A surface that mixes aromatic rings, prolines, exposed backbone and long charged side chains poses a double problem: a binder must cover the nonpolar parts without leaving buried polar groups unpaired. The site here belonged to an AraC family ligand binding domain-containing protein from Alphaproteobacteria, and the binder was a 122-residue nanobody.

Target sequence: MSDIKVCRIGDLVKNWSPRGGSTHVQIDDKDGATMAAGTVYFKDCDIPFTLWYDEVWICHSVEGSCSIEVDGKDNFLNPGDMIWLPKDTPLRYKSVGTTCGFFVVTPPNWAELKPKA

Starting nanobody: DVQLVESGGGLVQPGGSLRLSCAASGFTSRNVEEGWFRQAPGKEREFIGAIDLSNGETFYAVSEKGRFTISRDNSKNTLYLQMNSLRPEDTAVYYCAAATDDDGIDYNFDYWGQGTLVTVSS

Predicted structure:
């Protein structure tokens, strides 16, 4: 039986990348989990990205606007909304002001599996 | 380690143009992204934009208004910043930077040049 783990958002210290993201992996394979989960912040950004893993993303808070663009269409998200993002989906993360969301991804070691060029 | 050396800074009149160069050398095979930043006196360093080295795709800060263009000559390992319609507010030290290995949307730039000064003044 694996121990439960409580992850508190108040313990996070934002570390902003130049692209306007701050990603915090809080649960993963090192905890014995079969999925990974965490918190991401976006600030004033328009970030192109293609997932190599499957993701459910849950919007927690939005200061201005938050959308995920797929195939030229913006999918706007409000607090409480979630979105399914299959692997190999080209997208753009867009934020006006600061957005906070939670992610749950598979597999739990997703970061180690990033394709190399 | 990666070494980055900027050049091309100088004095330019408002409305003018300038092209900055950034020569990359050393162990550059791990670079995943190269980008440009600037820092005006008394201000925080500001991201301008970057180029993804795997596919050549450019990406600009949301605040950028299209006066600056990033390109790269892969045969020379040289990154460029073309700056047009320059204004006195563009006066800053301009830095190039390189990111190695990332695990998502967060590219942390680990290597930095010394900077090149651009002064826009009558």
């Amino acid at each position: 039986m694996s121990d439960i783990k409580v992850c508190r958002i108040g313990d996070l210290v934002k570390n902003w990348s130049p692209r306007g993201g701050s990603t915090h992996v809080q649960i993963d394979d090192k905890d014995g989990a079969t999925m990974a989960a965490g918190t991401v912040y976006f600030k004033d950004c328009d970030i192109p990205f293609t997932l190599w893993y499957d993701e459910v993303w849950i919007c927690h808070s939005v200061e201005g606007s938050c959308s995920i663009e797929v195939d030229g269409k913006d999918n706007f998200l409000n607090p409480g909304d979630m979105i399914w993002l299959p692997k190999d989906t080209p997208l753009r993360y867009k934020s006006v002001g600061t957005t906070c969301g939670f992610f749950v991804v598979t597999p739990p070691n997703w970061a180690e599996l990033k394709p190399k060029a | 380690d990666v070494q980055l050396v900027e050049s091309g800074g100088g004095l330019v009149q408002p409305g003018g143009s300038l092209r900055l160069s950034c020569a990359a050398s050393g162990f550059t095979s791990r670079n995943v992204e190269e980008g440009w930043f600037r820092q005006a006196p008394g201000k925080e360093r500001e991201f301008i934009g970057a180029i993804d080295l795997s596919n050549g795709e450019t990406f600009y800060a949301v605040s950028e208004k299209g006066r600056f263009t990033i390109s790269r000559d892969n045969s020379k390992n040289t990154l460029y910043l073309q700056m047009n319609s320059l204004r006195p507010e563009d006066t800053a030290v301009y830095y190039c930077a390189a990111a190695t290995d990332d695990d998502g949307i967060d590219y942390n730039f680990d290597y930095w040049g010394q900077g090149t000064l651009v002064t826009v003044s009558s």

All structures and binding effects described here were computed, not measured. Each mutant was made from the running best, and its swaps were kept only if it ranked higher. Numbering runs sequentially along each chain, without an antibody scheme, and residues belong to the binder unless assigned to the target.

## Mutant 1: E57I, D102V, I105V, D106N

The binder carrying E57I, D102V, I105V and D106N was predicted to outperform the start, which had no reliable binding orientation. In the CDR2 loop, Ile57 now rested on target Pro48. In CDR3, Val102 met target Trp52 and Lys114, while Val105 settled among target Gly21, Phe42, Ile47, Phe49 and Tyr93. Asn106 hydrogen-bonded to target Asn15, Ser22 and Thr23, mostly through their backbone.

Removing three carboxylates may have made the loops cheaper to bury, though no swap could be credited alone. All four were kept.

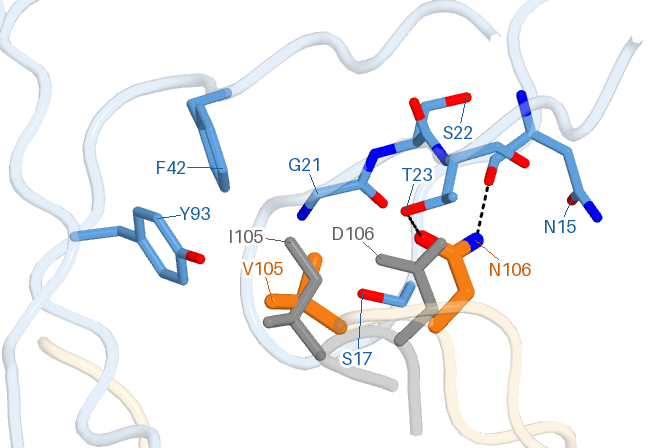
I105V and D106N, with old side chains gray, new ones orange and target residues, including Thr23, Phe42 and Tyr93, blue. Dashes in these pictures mark polar contacts in a single prediction; a bond that most other predictions lack is treated as absent in the text.

## Mutant 2: S54I, D103I, Y107A

With S54I, D103I and Y107A, the binder likely ranked above the running best. The pose shifted. Ser54 and Tyr107 had hydrogen-bonded to target Lys114; now Ile54 lay against target Ala117, and Ala107 retained the tyrosine's contact with target Arg19. Position 103 moved from target Thr23 to Trp110, whose ring plausibly suited a nonpolar neighbour. Glu33 and Phe47 also reached target Arg19. The three swaps were carried forward together.

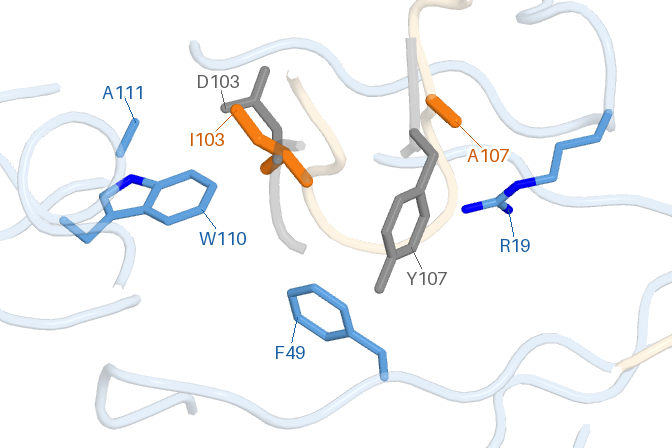
D103I and Y107A near target Arg19 and Trp110, with the old binder laid onto the new pose.

## Mutant 3: V32D

Introducing V32D raised the predicted affinity. In CDR1, Val32 had only grazed target Ala117, whereas Asp32 formed a salt bridge with target Lys114. Turning a nearly idle side chain into a charge partner probably explained the gain, and the swap was kept.

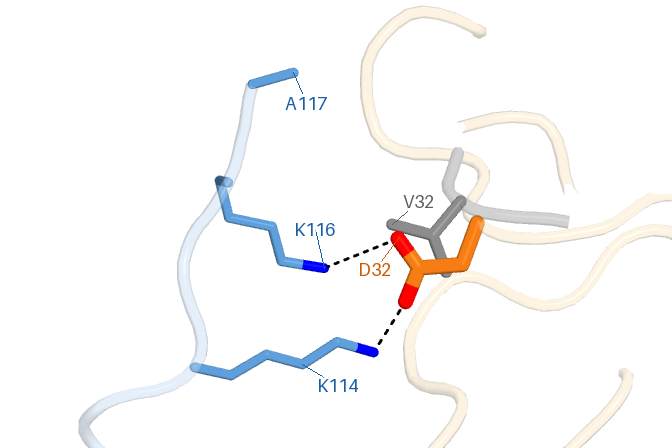
V32D with target Lys114, Lys116 and Ala117.

## Mutant 4: F109Y

The mutant carrying F109Y roughly matched the running best in predicted binding. Phe109, in CDR3, had touched target Pro18 and Arg19, while tyrosine touched only the proline. The added hydroxyl brought no evident benefit, so Phe109 stayed.

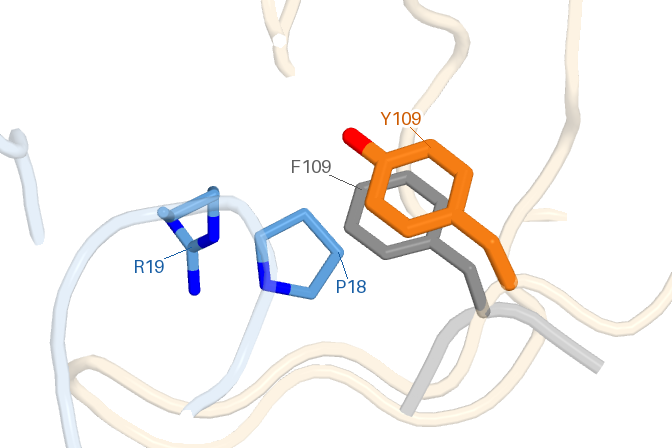
F109Y beside target Pro18 and Arg19.

## Mutant 5: F59Q

With F59Q, the binder ranked far below the running best in predicted binding. Phe59, in CDR2, had lain against target Arg19, Ile47 and Pro48. Glutamine kept these neighbours and added hydrogen bonds to the arginine, but Val105 lost its backbone bond to that same residue. The new polar contacts apparently could not replace a broad, flat ring, perhaps because they had to compete with water.

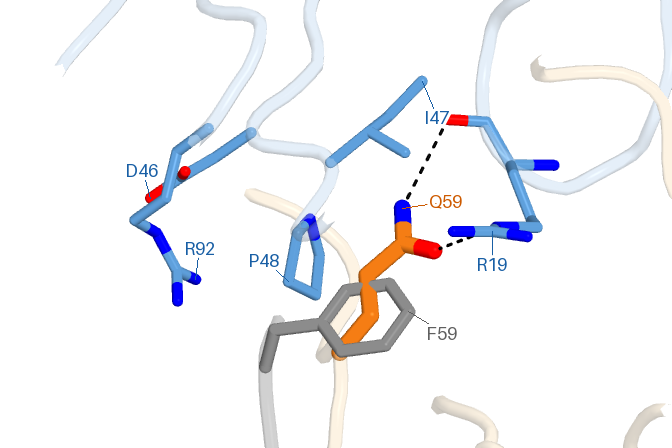
F59Q among target Arg19, Ile47 and Pro48.

## Mutant 6: D101S

Introducing D101S left the predicted affinity about the same. Asp101, in CDR3, had formed a salt bridge with target Lys114, and serine made no lasting contact. The bridge seemed dispensable, possibly because Asp32 already paired with that lysine. The swap was not adopted.

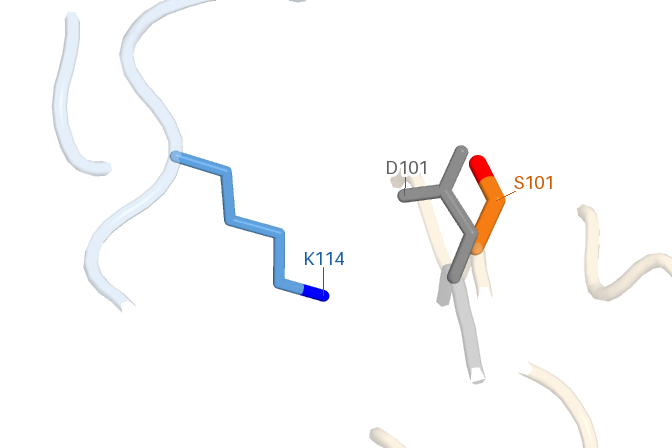
D101S with target Lys114.

## Mutant 7: F59T, N106L, A107G

The binder carrying F59T, N106L and A107G was predicted to fall far short of the running best, and could no longer be placed reliably. The swaps removed the ring over target Arg19, Ile47 and Pro48, the amide beside target Thr23, and the methyl against target Arg19. Losing Phe59 was a plausible cause given F59Q, but the effects could not be separated.

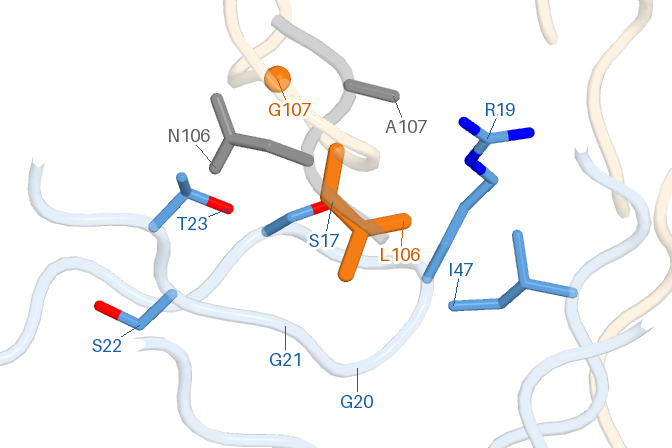
N106L and A107G near target Arg19, Ser22 and Thr23.

## Mutant 8: D32Y, F59D, I103Y, V105W

With D32Y, F59D, I103Y and V105W, the binder likely ranked far below the running best. Tyr32 touched target Lys116 in place of the bridge to target Lys114. Asp59 paired with target Arg19 but let go of target Ile47 and Pro48, and position 103 left target Trp52 and Trp110 for Ala111. Trp105 occupied the valine's pocket in a shifted pose. The new salt bridge evidently did not offset so much disruption.

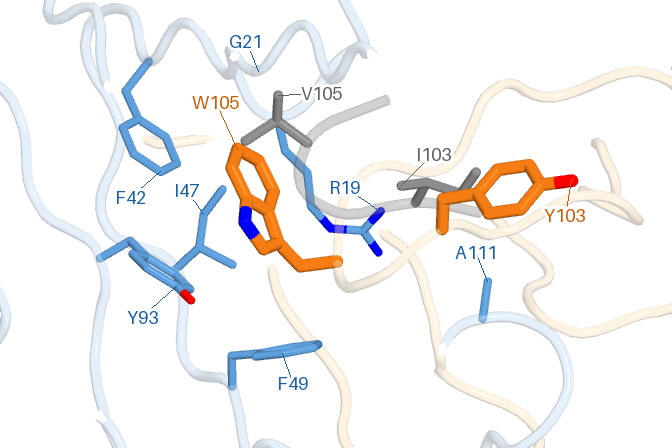
V105W and I103Y near target Phe42, Tyr93 and Ala111, with the old binder laid onto the new pose.

## Mutant 9: T100N, D101N, V102E, G104L

Introducing T100N, D101N, V102E and G104L sharply lowered the predicted affinity. Position 100 remained out of steady contact, while positions 101 and 102 lost their salt bridge and backbone hydrogen bond, respectively, to target Lys114. Gly104 had only brushed the target, but leucine reached target Thr23, Phe103 and Trp110. Val105 meanwhile lost target Gly21 and Ile47, suggesting a less well seated loop.

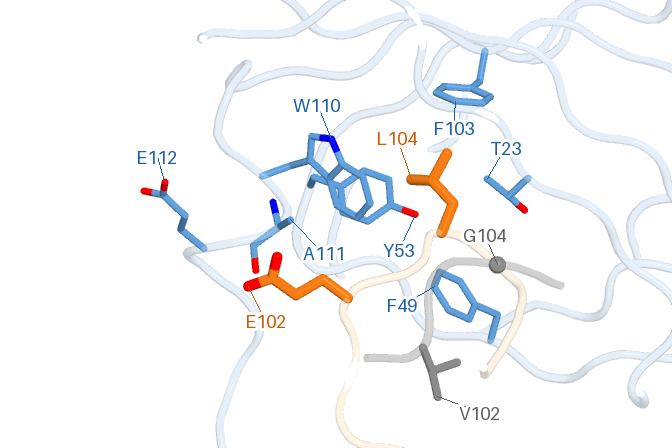
G104L and V102E near target Thr23, Trp110 and Ala111, with the old binder laid onto the new pose.

## Mutant 10: I103K, V105M, A107W

The mutant carrying I103K, V105M and A107W was predicted to underperform the running best by a wide margin. No dependable pose emerged. A charge replaced the isoleucine against target Trp52 and Trp110, and larger groups replaced the valine by target Phe42 and the alanine by target Arg19. Either charge burial or crowding could have been responsible.

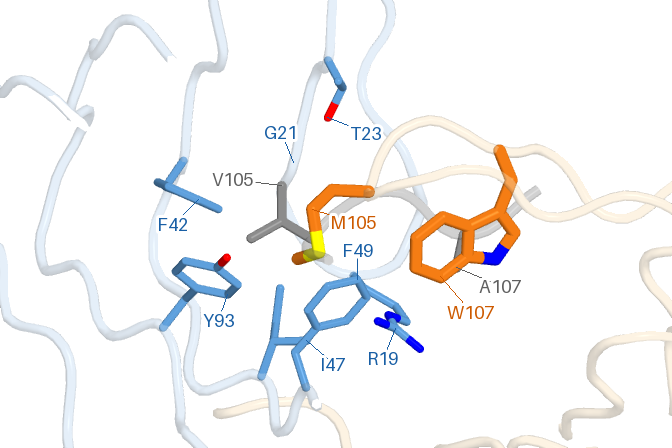
V105M and A107W with target Arg19, Phe42 and Tyr93.

## Mutant 11: V105T, N106L, A107Y

With V105T, N106L and A107Y, the binder likely fell far below the running best, and its placement became uncertain. Threonine has nearly the shape of valine, but would bring a hydroxyl against target Phe42 and Ile47. Leucine offered target Thr23 no side-chain hydrogen bond. Tyr107 had fitted an earlier pose, but may have been too large beside target Arg19 in this one.

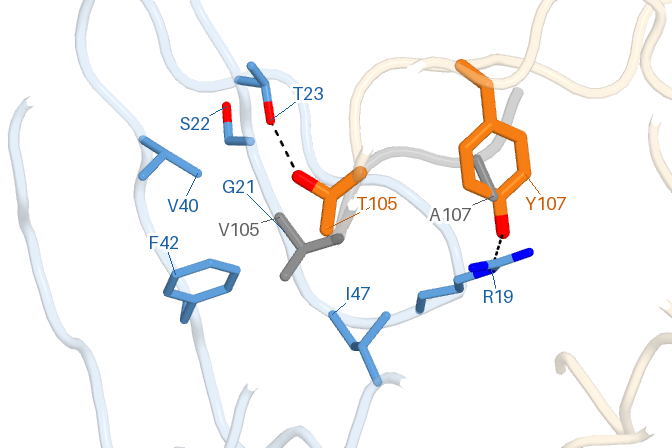
V105T and A107Y with target Arg19, Phe42 and Ile47.

## Mutant 12: D32W, G104V, N106E

Introducing D32W, G104V and N106E greatly reduced the computed affinity. Trp32 lay against target Lys114 and Pro115 but could not form a salt bridge. Val104 pressed on target Phe49 and Tyr93, which glycine had only skimmed, and Glu106 stayed by target Thr23, bonding to its backbone. The lost charge pair was a reasonable suspect, given the earlier gain from V32D.

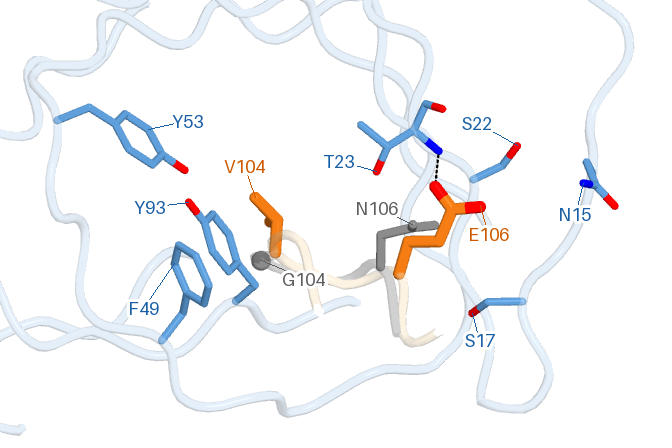
N106E and G104V near target Thr23, Phe49 and Tyr93.

## Mutant 13: E33K

The binder carrying E33K was predicted to bind far more weakly than the running best, and had no convincing pose. Glu33, in CDR1, had formed a salt bridge with target Arg19, so lysine presumably turned attraction into repulsion. A charge reversal, however, could not show what simply removing the acid would cost.

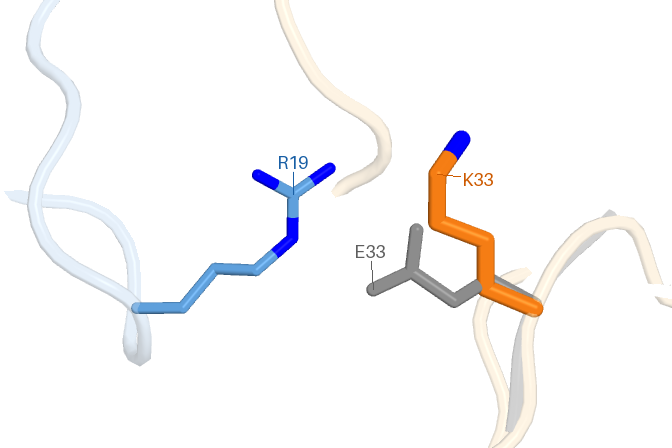
E33K beside target Arg19, with the mutant laid onto the earlier design's pose.

## Mutant 14: D32E, V102F, G104P

With D32E, V102F and G104P, the binder likely ranked far beneath the running best. Glu32 kept the bridge to target Lys114 and added one to target Lys116. Phe102 traded a backbone bond to target Lys114 for packing against it and target Arg19 and Phe49. Pro104 reached target Thr23, Phe49, Tyr53 and Trp110. These gains did not explain the drop, although Val105 lost its backbone bond to target Arg19, perhaps because proline constrained the loop.

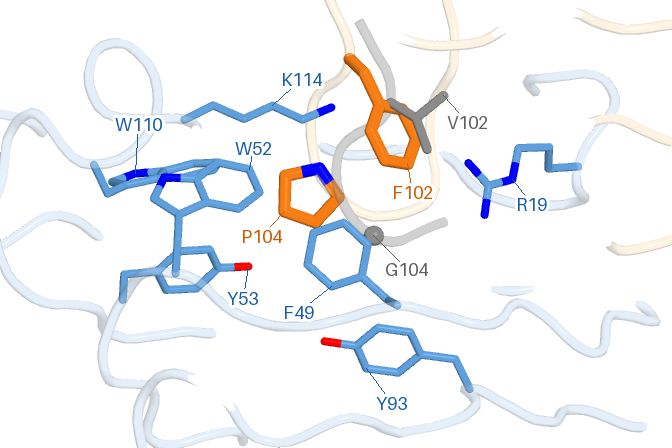
V102F and G104P among target Arg19, Phe49, Trp110 and Lys114.

## Mutant 15: V102L, V105Q, A107W

Introducing V102L, V105Q and A107W steeply lowered the expected affinity and left no trustworthy pose. Val102 had held target Lys114 through its backbone, which leucine could in principle also do. The likelier problems were a polar amide near target Phe42 and Ile47 and a bulky indole where alanine had met target Arg19.

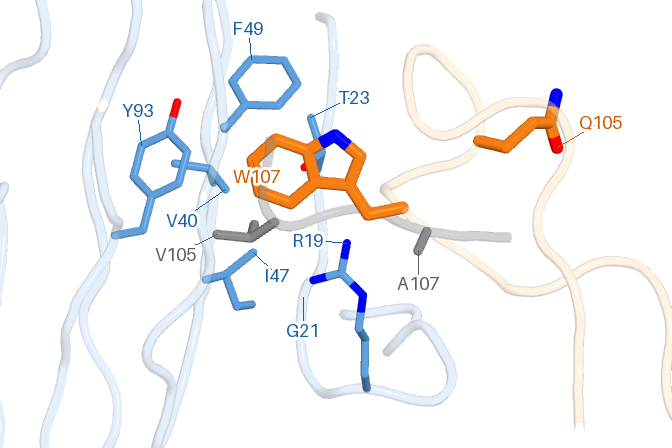
V105Q and A107W near target Arg19, Ile47 and Tyr93, with the mutant laid onto the earlier design's pose.

## Mutant 16: F59W, A107F, F109Y

The mutant carrying F59W, A107F and F109Y trailed far behind the running best in modelled binding. Trp59 kept target Arg19 and Pro48 but lost target Ile47. Phe107 still touched the arginine, while Tyr109 and the Val105 backbone both lost it. Since F109Y alone had been about neutral, the added bulk at 59, 107 or both was the probable cause.

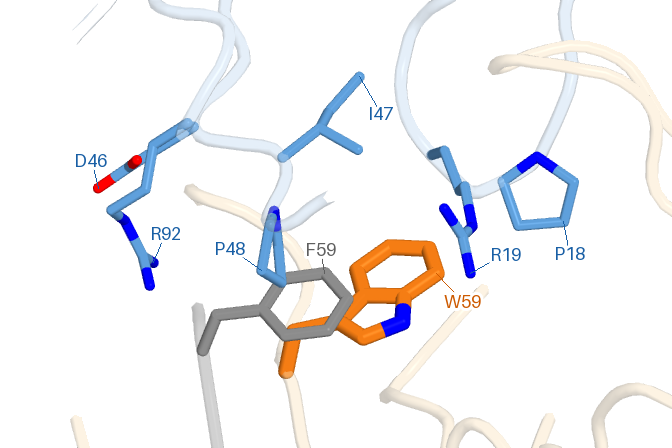
F59W with target Arg19, Ile47 and Pro48.

## Mutant 17: I103Y, N108E, F109Y

With I103Y, N108E and F109Y, the binder likely ranked above the running best. Tyr103 stayed on target Trp110 and exchanged target Trp52 for Thr23. Position 108 made no steady contact before or after, and Tyr109 retained target Pro18 and Arg19.

A ring with a polar tip may suit the space between tryptophan and threonine, but the contacts did not settle which swap helped. All three were kept, although two had appeared in discarded mutants.

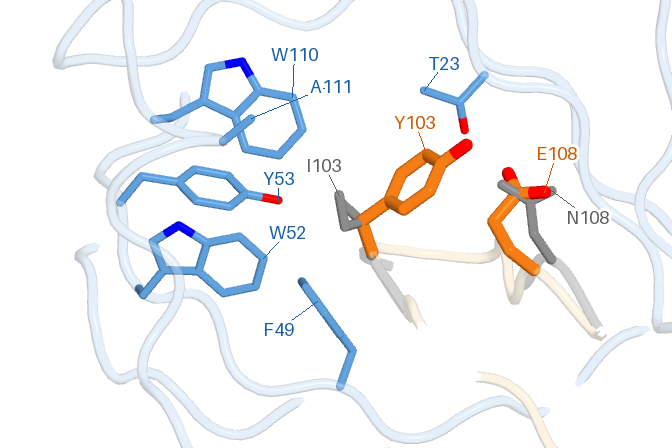
I103Y and N108E with target Thr23, Trp52 and Trp110.

## Mutant 18: G104L, V105T, N106D

Introducing G104L, V105T and N106D lowered the predicted affinity. Leu104 reached target Thr23, Tyr53, Phe103 and Trp110, beyond the range of glycine. Thr105 kept target Phe42 and Tyr93 but lost the backbone bond to target Arg19. Asp106 bonded to target Ser17, whereas asparagine had bonded to target Thr23. Extra packing apparently failed to make up for the disturbed hydrogen bonds, and the swaps were dropped.

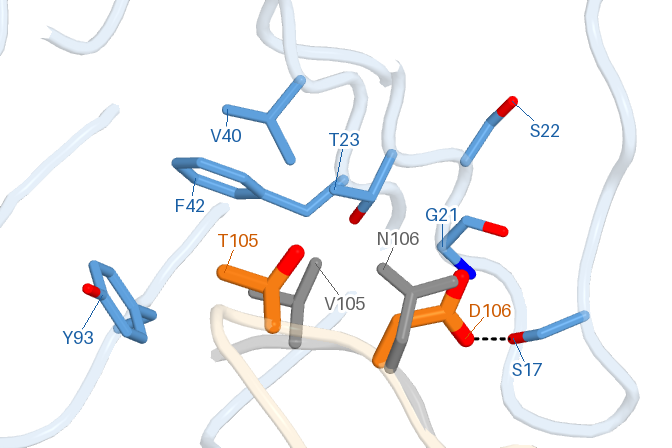
V105T and N106D near target Ser17, Thr23, Phe42 and Tyr93.

## What the predictions favor

Mutant 17 was the best overall and was predicted to bind far better than the start. It carried V32D, S54I, E57I, D102V, D103Y, I105V, D106N, Y107A, N108E and F109Y.

Final nanobody: DVQLVESGGGLVQPGGSLRLSCAASGFTSRNDEEGWFRQAPGKEREFIGAIDLINGITFYAVSEKGRFTISRDNSKNTLYLQMNSLRPEDTAVYYCAAATDVYGVNAEYDYWGQGTLVTVSS

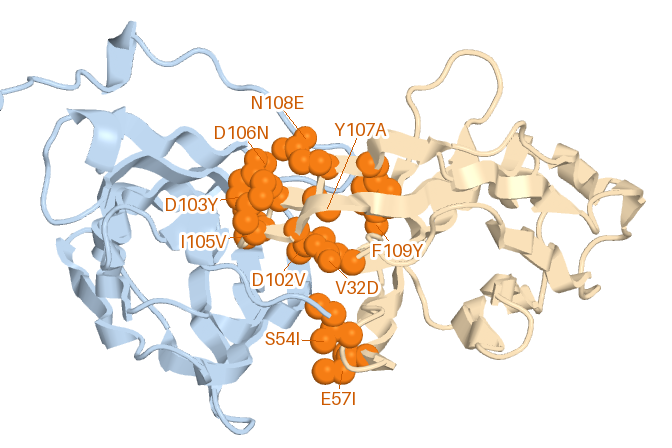
The final complex, with the target pale blue, the binder pale orange and side chains that differ from the start as orange spheres.

Single swaps gave the firmest lessons. The predictions favor an acid at 32 facing target Lys114, an acid at 33 facing target Arg19, and phenylalanine at 59 across target Arg19, Ile47 and Pro48. Position 101 tolerated serine, and 109 accepted phenylalanine or tyrosine against target Pro18, which framework Phe37 and Trp112 also covered.

Combined swaps suggested the rest: a nonpolar residue at 57 on target Pro48, tyrosine or isoleucine at 103 on target Trp110, glycine at 104, a compact valine at 105 against target Phe42 and Tyr93, asparagine at 106 bonding to target Thr23, and a small alanine at 107. The predictions disfavor a positive charge at 33, polar replacements at 59 and, less certainly, polarity at 105 or added bulk at 104, 105 and 107, even when the larger side chain touches more of the target.